# Swaps in a minibinder against an Actinomycetota DUF4259 domain-containing protein

Target, the DUF4259 domain-containing protein: MDEWDPRNPESPTVRYDLGDWSLEERVELVELLAQADVRHDWDGTELLVPADAETIVDAILDEVEDADDAPAVLTGELEEFELDEWTTADRVEFAAVLVERGIGHRWEDNLLLVRVDDADAVEDLLDEFDR

Starting binder: SPLSALSSAELMKRMLNLVADFVRERPALRRAGGPDMKAQIREARRRFNKTWDAYEAAYEAALERERQ

Predicted complex (target, then binder):
């Protein structure tokens, strides 16, 4: 379980060059990796994972890259949720809930922006969110 | 090392590791279900927020130094 060691050349490892990724994209990626219980490490801008995780990491990378196209998904009417006094921990945890449910979203300071079609679902999730 | 001595790359790695640790910690505490679970979750969130704020400020400062 904790036997993978990317410093050990005999530990099979796959590297992904994410040098053109923003901090926000890497945070989203790490949230998904941690949710999937995927061990990982960073070498500068390179993501290192155990070789046997390559398939699931490829799927997660596709998911994050599809979210980068989210501006097109969010081009319709948007609903704003004003989340005053939310901390970064609150935003990280709630973003993970939204991603799990497949809900496209964007953060603008203390505002959460979602499609109007998703607004009722987001409201229910906000009511359930334990801070 | 003091945070002011770290490069933006080192701070980025610390920030990403902090997120990963936090995302794993909350469900682990819920699964354990101990009598002080809620207090433990609140402390984990407090530690995360405090550390994140410090790392983010240092990261922005490191980016500014490296532009020069």
């Amino acid at each position: 379980m904790d036997e993978w060691d990317p410093r050990n050349p005999e530990s099979p490892t796959v590297r992904y060059d994410l040098g053109d990724w923003s901090l926000e994209e890497r945070v989203e990626l790490v949230e998904l990796l941690a949710q999937a219980d995927v061990r990982h490490d960073w070498d500068g801008t390179e993501l290192l994972v155990p070789a046997d995780a390559e398939t699931i990491v490829d799927a997660i990378l596709d998911e994050v890259e599809d979210a980068d196209d989210a501006p097109a998904v969010l081009t319709g009417e948007l609903e704003e949720f004003e989340l005053d006094e939310w901390t970064t921990a609150d935003r990280v945890e709630f973003a993970a809930v939204l991603v799990e449910r497949g809900i496209g979203h964007r953060w603008e300071d203390n505002l959460l922006l979602v499609r109007v079609d998703d607004a009722d679902a987001v409201e229910d999730l906000l009511d359930e969110f334990d801070r | 090392s003091p945070l002011s001595a770290l490069s933006s790359a080192e701070l980025m790695k610390r920030m990403l590791n902090l997120v990963a640790d936090f995302v794993r910690e909350r469900p682990a505490l819920r699964r354990a279900g101990g009598p002080d679970m809620k207090a433990q979750i609140r402390e984990a969130r407090r530690r995360f927020n405090k550390t994140w704020d410090a790392y983010e400020a240092a990261y922005e400062a490191a980016l500014e130094r490296e532009r020069q």

All structures were computer models, and the effects on binding were predicted from them, not measured.

## Ala9Ser/Asn49Glu

Ala9Ser/Asn49Glu was predicted to be neutral, so the starting design remained the incumbent. The binder's Ser9, in helix 1, only grazed target Gly44. In helix 2, Asn49 had hydrogen-bonded to target Thr87 and the Ala89 backbone. Glu49 instead rested on target Ala89, near the like-charged Asp90, which suggested those hydrogen bonds were dispensable.

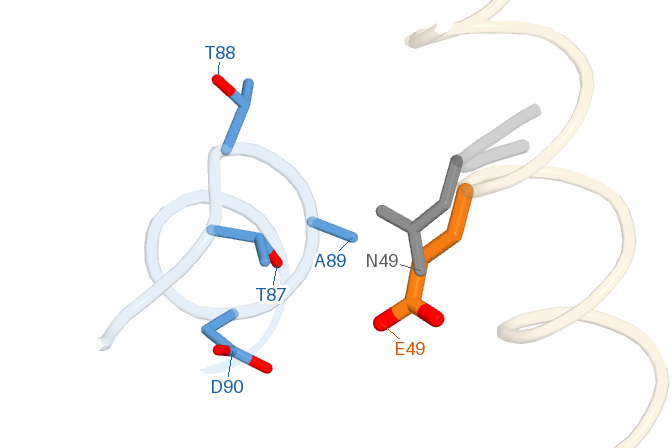
Asn49Glu, with the old side chain gray, the new one orange, and target Thr87, Thr88, Ala89 and Asp90 blue. Here and below, any dashes link polar atoms that lie close in one sampled model; the description keeps to bonds found in a majority of the models.

## Phe22Tyr/Arg24His

The helix 1 mutant Phe22Tyr/Arg24His ranked far lower than the incumbent. Phe22 had lain against target Ala89, Val92 and Glu93, whereas Tyr22 kept only Glu93, to which it hydrogen-bonded. His24 lost the arginine's glancing contacts, and binder Val23 came away from target Glu31 and Gln35. A hydroxyl may suit this largely nonpolar patch poorly, though either swap could have been responsible.

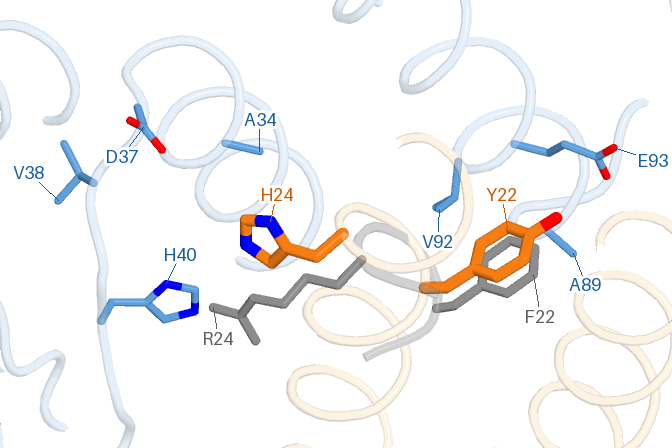
Phe22Tyr/Arg24His, with target residues including Ala34, Ala89, Val92 and Glu93.

## Trp52Gly

Trp52Gly was predicted to be severely damaging. The tryptophan in helix 2 had covered target Thr88, and without it the binder could not be placed reliably. Glycine removes the whole ring system and tends to loosen helices, and both effects may have mattered.

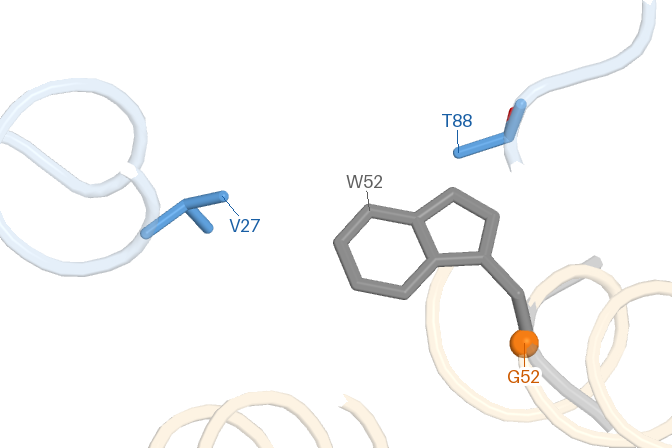
Trp52Gly laid onto the incumbent's pose, beside target Val27 and Thr88.

## Arg45Met

The models tolerated Arg45Met, but it brought no gain and was not kept. From helix 2, Arg45 had formed salt bridges with target Asp90 and Glu93 while sitting near the positive Arg131. Met45 simply packed against target Ala89 and Asp90. Losing attraction and repulsion together may have roughly balanced out.

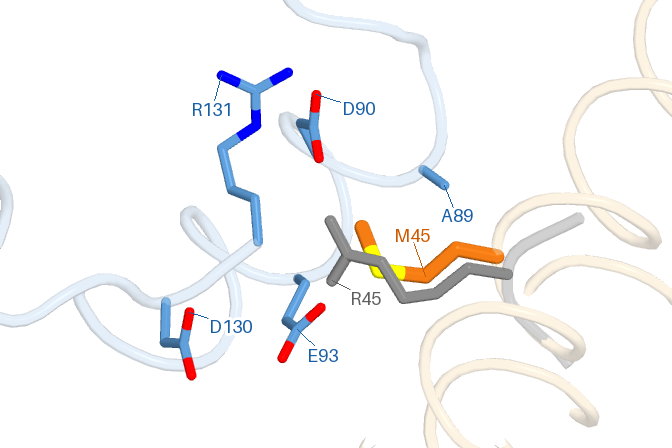
Arg45Met among target Ala89, Asp90, Glu93 and Arg131.

## Val23Lys

Val23Lys was predicted to destabilize the complex greatly. Val23 had fitted against target Glu31, Ala34 and Gln35, and the mutant had no dependable binding mode. Despite the nearby glutamate, a long, charged side chain was probably hard to accommodate there.

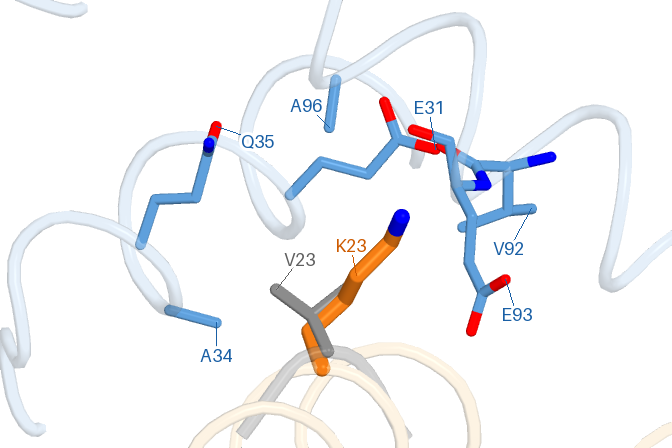
Val23Lys superimposed on the incumbent's pose, with target Glu31, Ala34, Gln35 and Ala96.

## Val19Arg

With Val19Arg, the binder was predicted to bind much more weakly. Val19, one turn earlier on helix 1, had met target Val27 and Val30, and the arginine version gave no convincing complex. Burying a charge between valines was the likely cost.

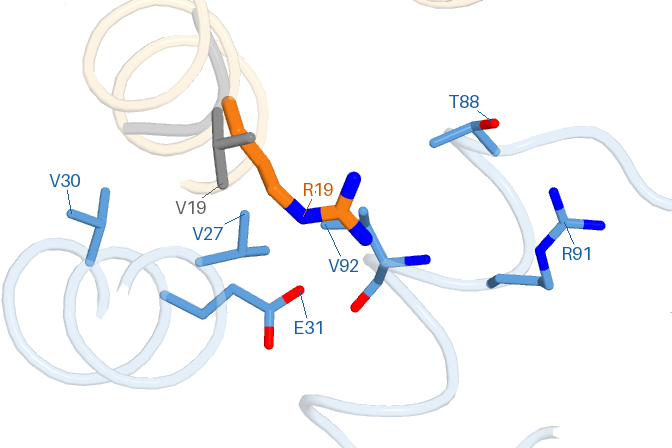
Val19Arg overlaid on the incumbent's pose, near target Val27, Val30 and Val92.

## Arg24Gln/Arg26Val/Asn49Glu

Arg24Gln/Arg26Val/Asn49Glu ranked level with the incumbent and was set aside. Gln24 hydrogen-bonded to target Asp37 and the Ala34 backbone, and Glu49 to the backbone of target Thr88 and Ala89. Binder Val26 gave up the salt bridge to target Glu93, which binder Arg30 took over, while binder Arg45 lost its bridge to target Asp90. All this rearrangement yielded no net predicted benefit.

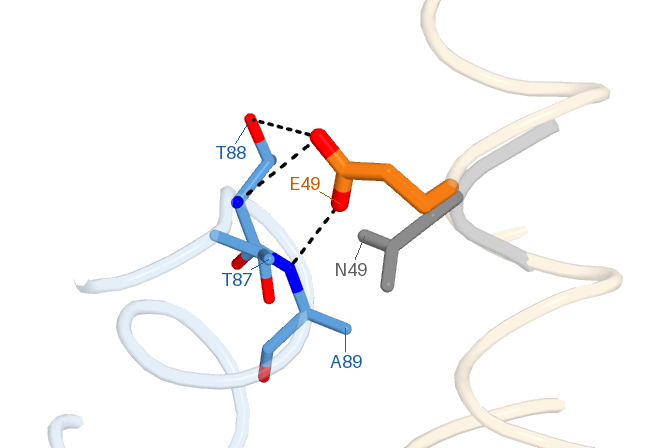
Asn49Glu beside target Thr87, Thr88 and Ala89.

## Arg45Leu

Arg45Leu ranked far lower. The arginine's salt bridges to target Asp90 and Glu93 were no longer possible, and the binder's placement became uncertain. Since methionine had been tolerated, lost charge alone could not explain this. Leucine's branched, less adaptable shape may have been the problem.

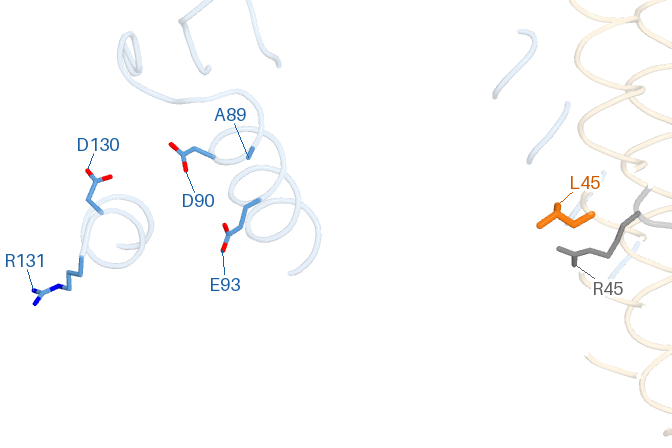
Arg45Leu with target Ala89, Asp90, Glu93 and Arg131.

## Lys13Ile/Leu16Phe

Heavy damage was predicted for Lys13Ile/Leu16Phe. Lys13 had made a salt bridge with target Asp41 and a hydrogen bond to the Trp42 backbone, neither of which an isoleucine side chain can form. Leu16 had nestled among target Arg26, Val27, Val30 and Trp42. The mutant did not dock convincingly, and the two helix 1 swaps could not be judged separately.

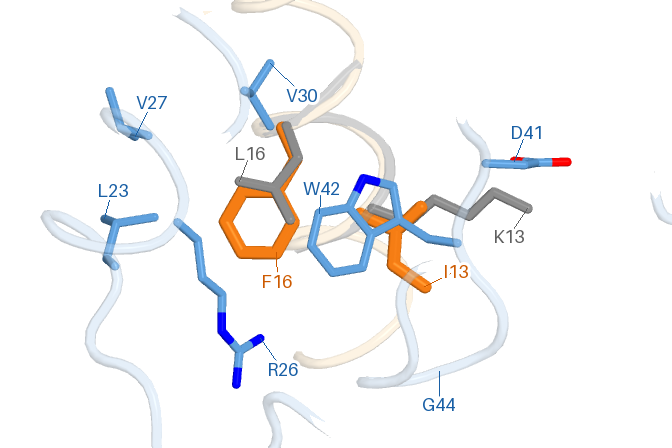
Lys13Ile/Leu16Phe facing target Arg26, Val27, Val30, Asp41 and Trp42.

## Arg26Val

On its own, Arg26Val was predicted to be advantageous, and this mutant became the incumbent. The valine in helix 1 still touched target Glu93, without the arginine's salt bridge. Binder Val23 also lost target Gln35, and binder Arg45 its bridge to target Asp90. These losses did not explain the gain, although a compact side chain may cost less to immobilize.

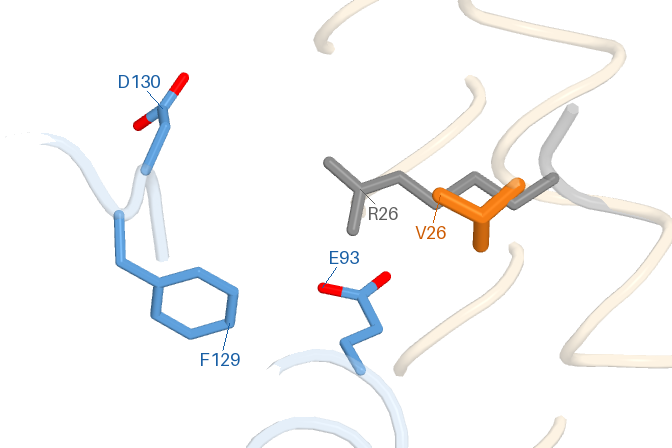
Binder Arg26Val near target Glu93, Phe129 and Asp130.

## Met12Glu/Leu16Phe

Met12Glu/Leu16Phe was predicted to be tolerated, without displacing the incumbent. Met12 had leaned on target Leu23 and Arg26, and Glu12 kept the former while forming a salt bridge with the latter. Phe16 retained the leucine's partners and added target Leu23. A ring could therefore fit here, at least alongside Glu12, which cast suspicion on Lys13Ile in the earlier pair.

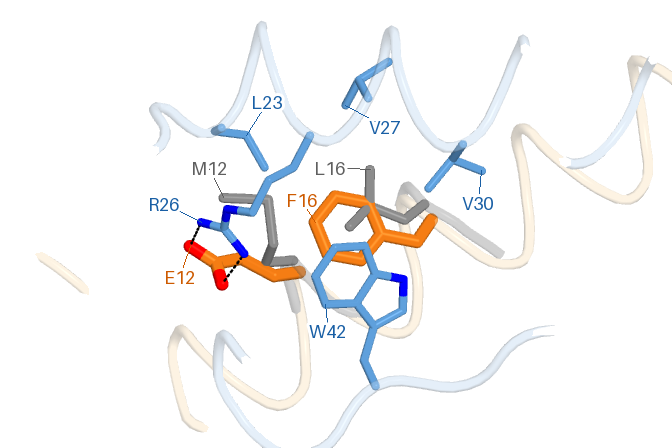
Met12Glu/Leu16Phe against target Leu23, Arg26, Val27, Val30 and Trp42.

## Leu16Ile/Arg24Tyr

Leu16Ile/Arg24Tyr was predicted to bind more weakly. Ile16 held on to target Arg26 and Trp42 but lost Val27 and Val30. Tyr24 still touched target Ala34 but lacked the salt bridge to Asp37 that the arginine made in the incumbent. Binder Lys13 also lost its bridge to target Asp41. Poorer packing and fewer charge pairs could both have contributed.

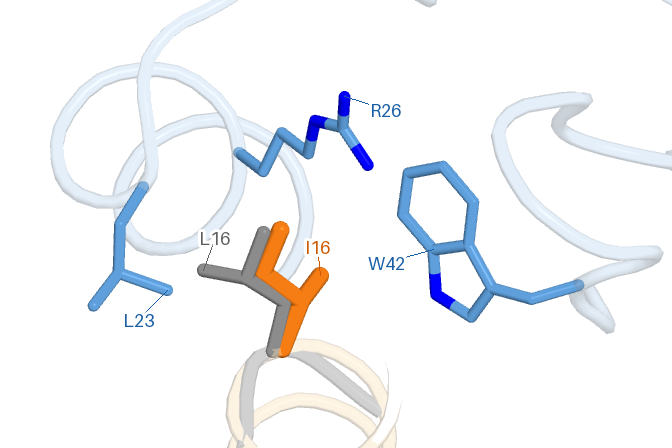
Leu16Ile with target Leu23, Arg26 and Trp42, the old binder laid onto the new pose.

## Met15Trp/Phe48Trp

The Met15Trp/Phe48Trp mutant ranked far below the incumbent. Met15 had only brushed target Leu23, while Phe48 had sat against target Thr88, Ala89 and Val92. No trustworthy arrangement emerged with the tryptophans, perhaps because one or both were too bulky.

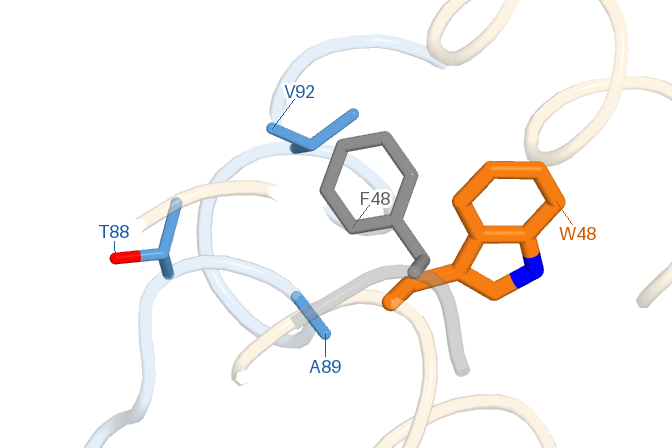
Phe48Trp next to target Thr88, Ala89 and Val92.

## Ala39Lys

Ala39Lys left predicted binding essentially unchanged and was not adopted. Neither side chain at this helix 2 position made lasting contact with the target, consistent with a site outside the interface.

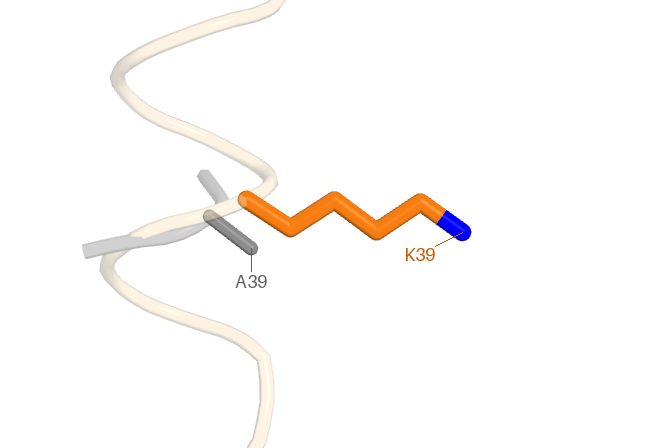
Ala39Lys, with no target residue close enough to draw.

## Leu16Val/Arg45Met

Leu16Val/Arg45Met was predicted to be strongly destabilizing. The shorter Val16 no longer reached target Val27. Met45 lay against target Ala89 and Asp90, without the arginine's salt bridge to Glu93 or hydrogen bond to the Asp130 backbone. Arg45Met alone had been neutral in the starting design, so Leu16Val was the likelier cause, although the background had since changed.

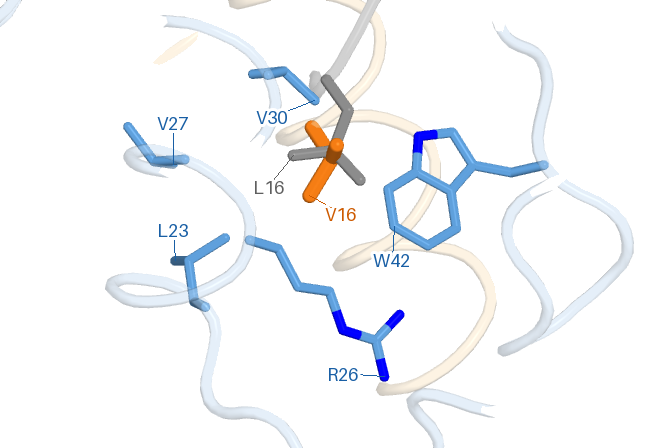
Leu16Val amid target Leu23, Arg26, Val27, Val30 and Trp42.

## Pro27Ile/Lys38Ala/Asn49Glu

Pro27Ile/Lys38Ala/Asn49Glu was predicted to bind more tightly, and all three swaps joined Arg26Val in the incumbent. Pro27 had made no steady contact, but Ile27 reached target Ala96, as did binder Arg30. Position 38 stayed off the interface, and Glu49 traded the asparagine's hydrogen bonds for packing against target Ala89. Replacing proline may have steadied helix 1 while adding nonpolar contact, but that swap was not tested alone.

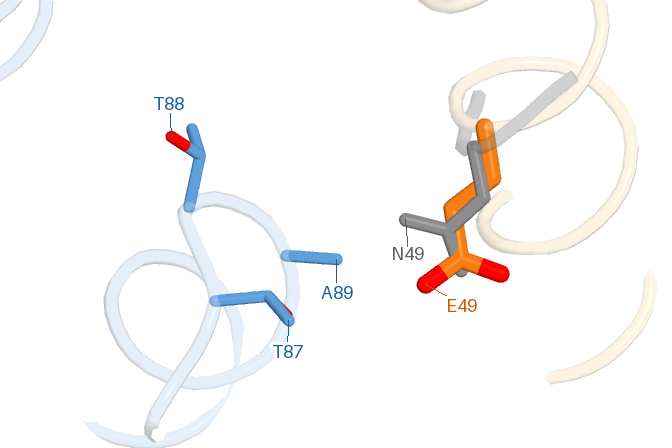
Asn49Glu alongside target Thr87, Thr88 and Ala89.

## Leu16Lys

Much weaker binding was predicted for Leu16Lys. The lysine kept none of the leucine's contacts with target Arg26, Val27, Val30 and Trp42, and binder Met12, Lys13 and Val19 lost contacts in the same region. A positive charge probably could not settle in a greasy site bordered by an arginine.

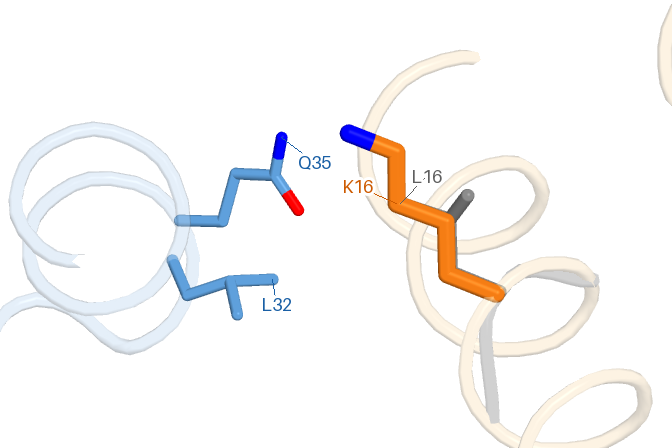
Leu16Lys with target Leu32 and Gln35, the old binder laid onto the new pose.

## Trp52Val

Trp52Val ranked far lower. In this incumbent Trp52 only skimmed target Val27, and the valine had no persistent partner, so the contacts hardly explained so large a drop. As glycine had also fared badly, the large ring may have supported the binder's own shape.

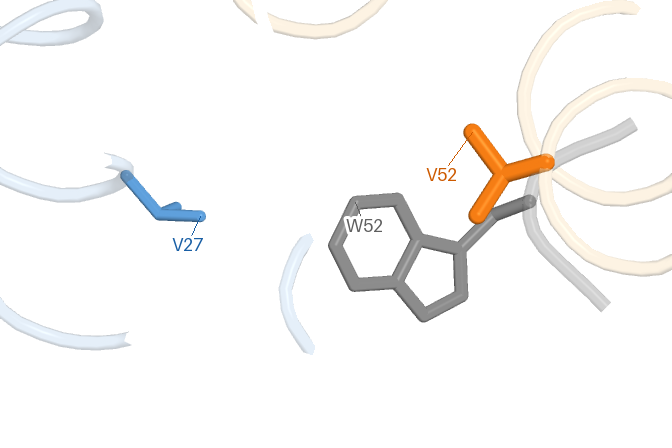
Trp52Val near target Val27.

## Ala39Lys/Gln40Arg

Ala39Lys/Gln40Arg was predicted to stabilize the complex and became the incumbent. Neither helix 2 position touched the target steadily, before or after. Elsewhere, binder Val19, Phe22 and Val23 gained contacts with target Val92, Glu93 and Ala96, respectively, while others were lost, including binder Lys13's salt bridge to target Asp41. Extra positive charge may have attracted the acidic target from a distance. Ala39Lys alone had been neutral earlier, however, so the gain probably needed Gln40Arg or the newer background.

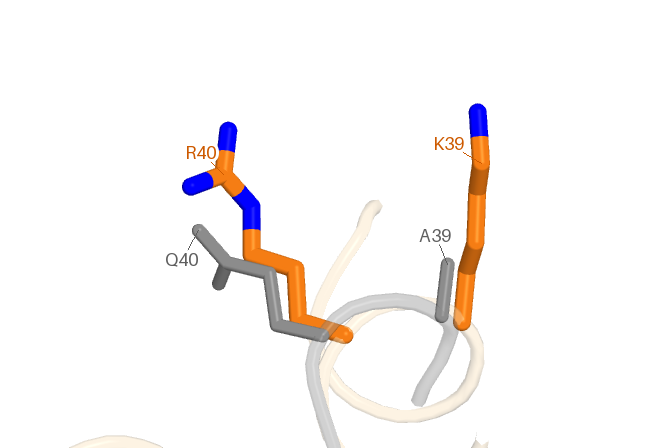
Ala39Lys/Gln40Arg, with no target residue within drawing range.

## The resulting design

The best design carried Arg26Val/Pro27Ile/Lys38Ala/Ala39Lys/Gln40Arg/Asn49Glu. It ranked far higher than the starting binder, and its interface was modelled with confidence.

Final binder: SPLSALSSAELMKRMLNLVADFVREVIALRRAGGPDMAKRIREARRRFEKTWDAYEAAYEAALERERQ

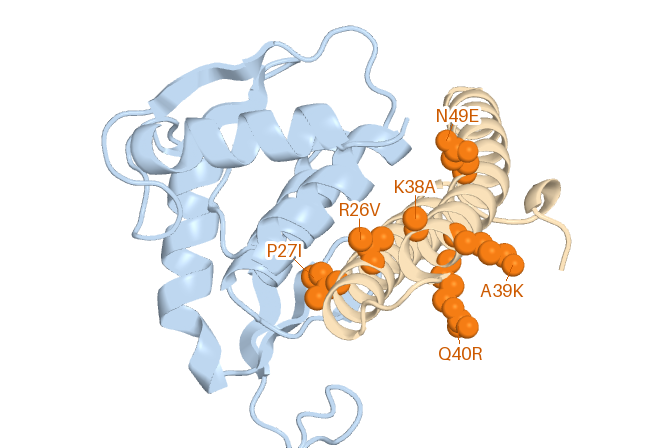
The whole final complex, with the target pale blue, the binder pale orange and the changed side chains as orange spheres.

## What the target wanted from a binder

The predictions favored a mostly nonpolar face on helix 1. Binder Met12, Met15, Leu16 and Val19 covered the patch formed by target Leu23, Arg26, Val27, Val30 and Trp42, with binder Lys13 hydrogen-bonding to the target's Trp42 backbone. Binder Phe22, Val23, Val26 and Ile27 continued along the target helix from Val92 to Glu100. Position 16 suited leucine, or phenylalanine in company with Glu12. Compact valines were preferred at 19, 23 and 26, and the best design had phenylalanine at 22 and isoleucine at 27.

On helix 2, the models favored keeping the aromatic Phe48 and Trp52 near target Thr88, and a long, flexible side chain at 45. Position 49 accepted asparagine or glutamate. Positive charge was best placed around the nonpolar face, where binder Arg30 paired with target Glu100, binder Arg42 with target Asp130, and binder Arg45 with target Asp90 and Glu93.

The predictions argued against positive charge at binder positions 16, 19 and 23, a small residue at 52, and leucine at 45. Lys13Ile, Phe22Tyr, beta-branched residues at 16, histidine or tyrosine at 24, and tryptophan at 15 or 48 also looked risky, though each was seen only together with another swap.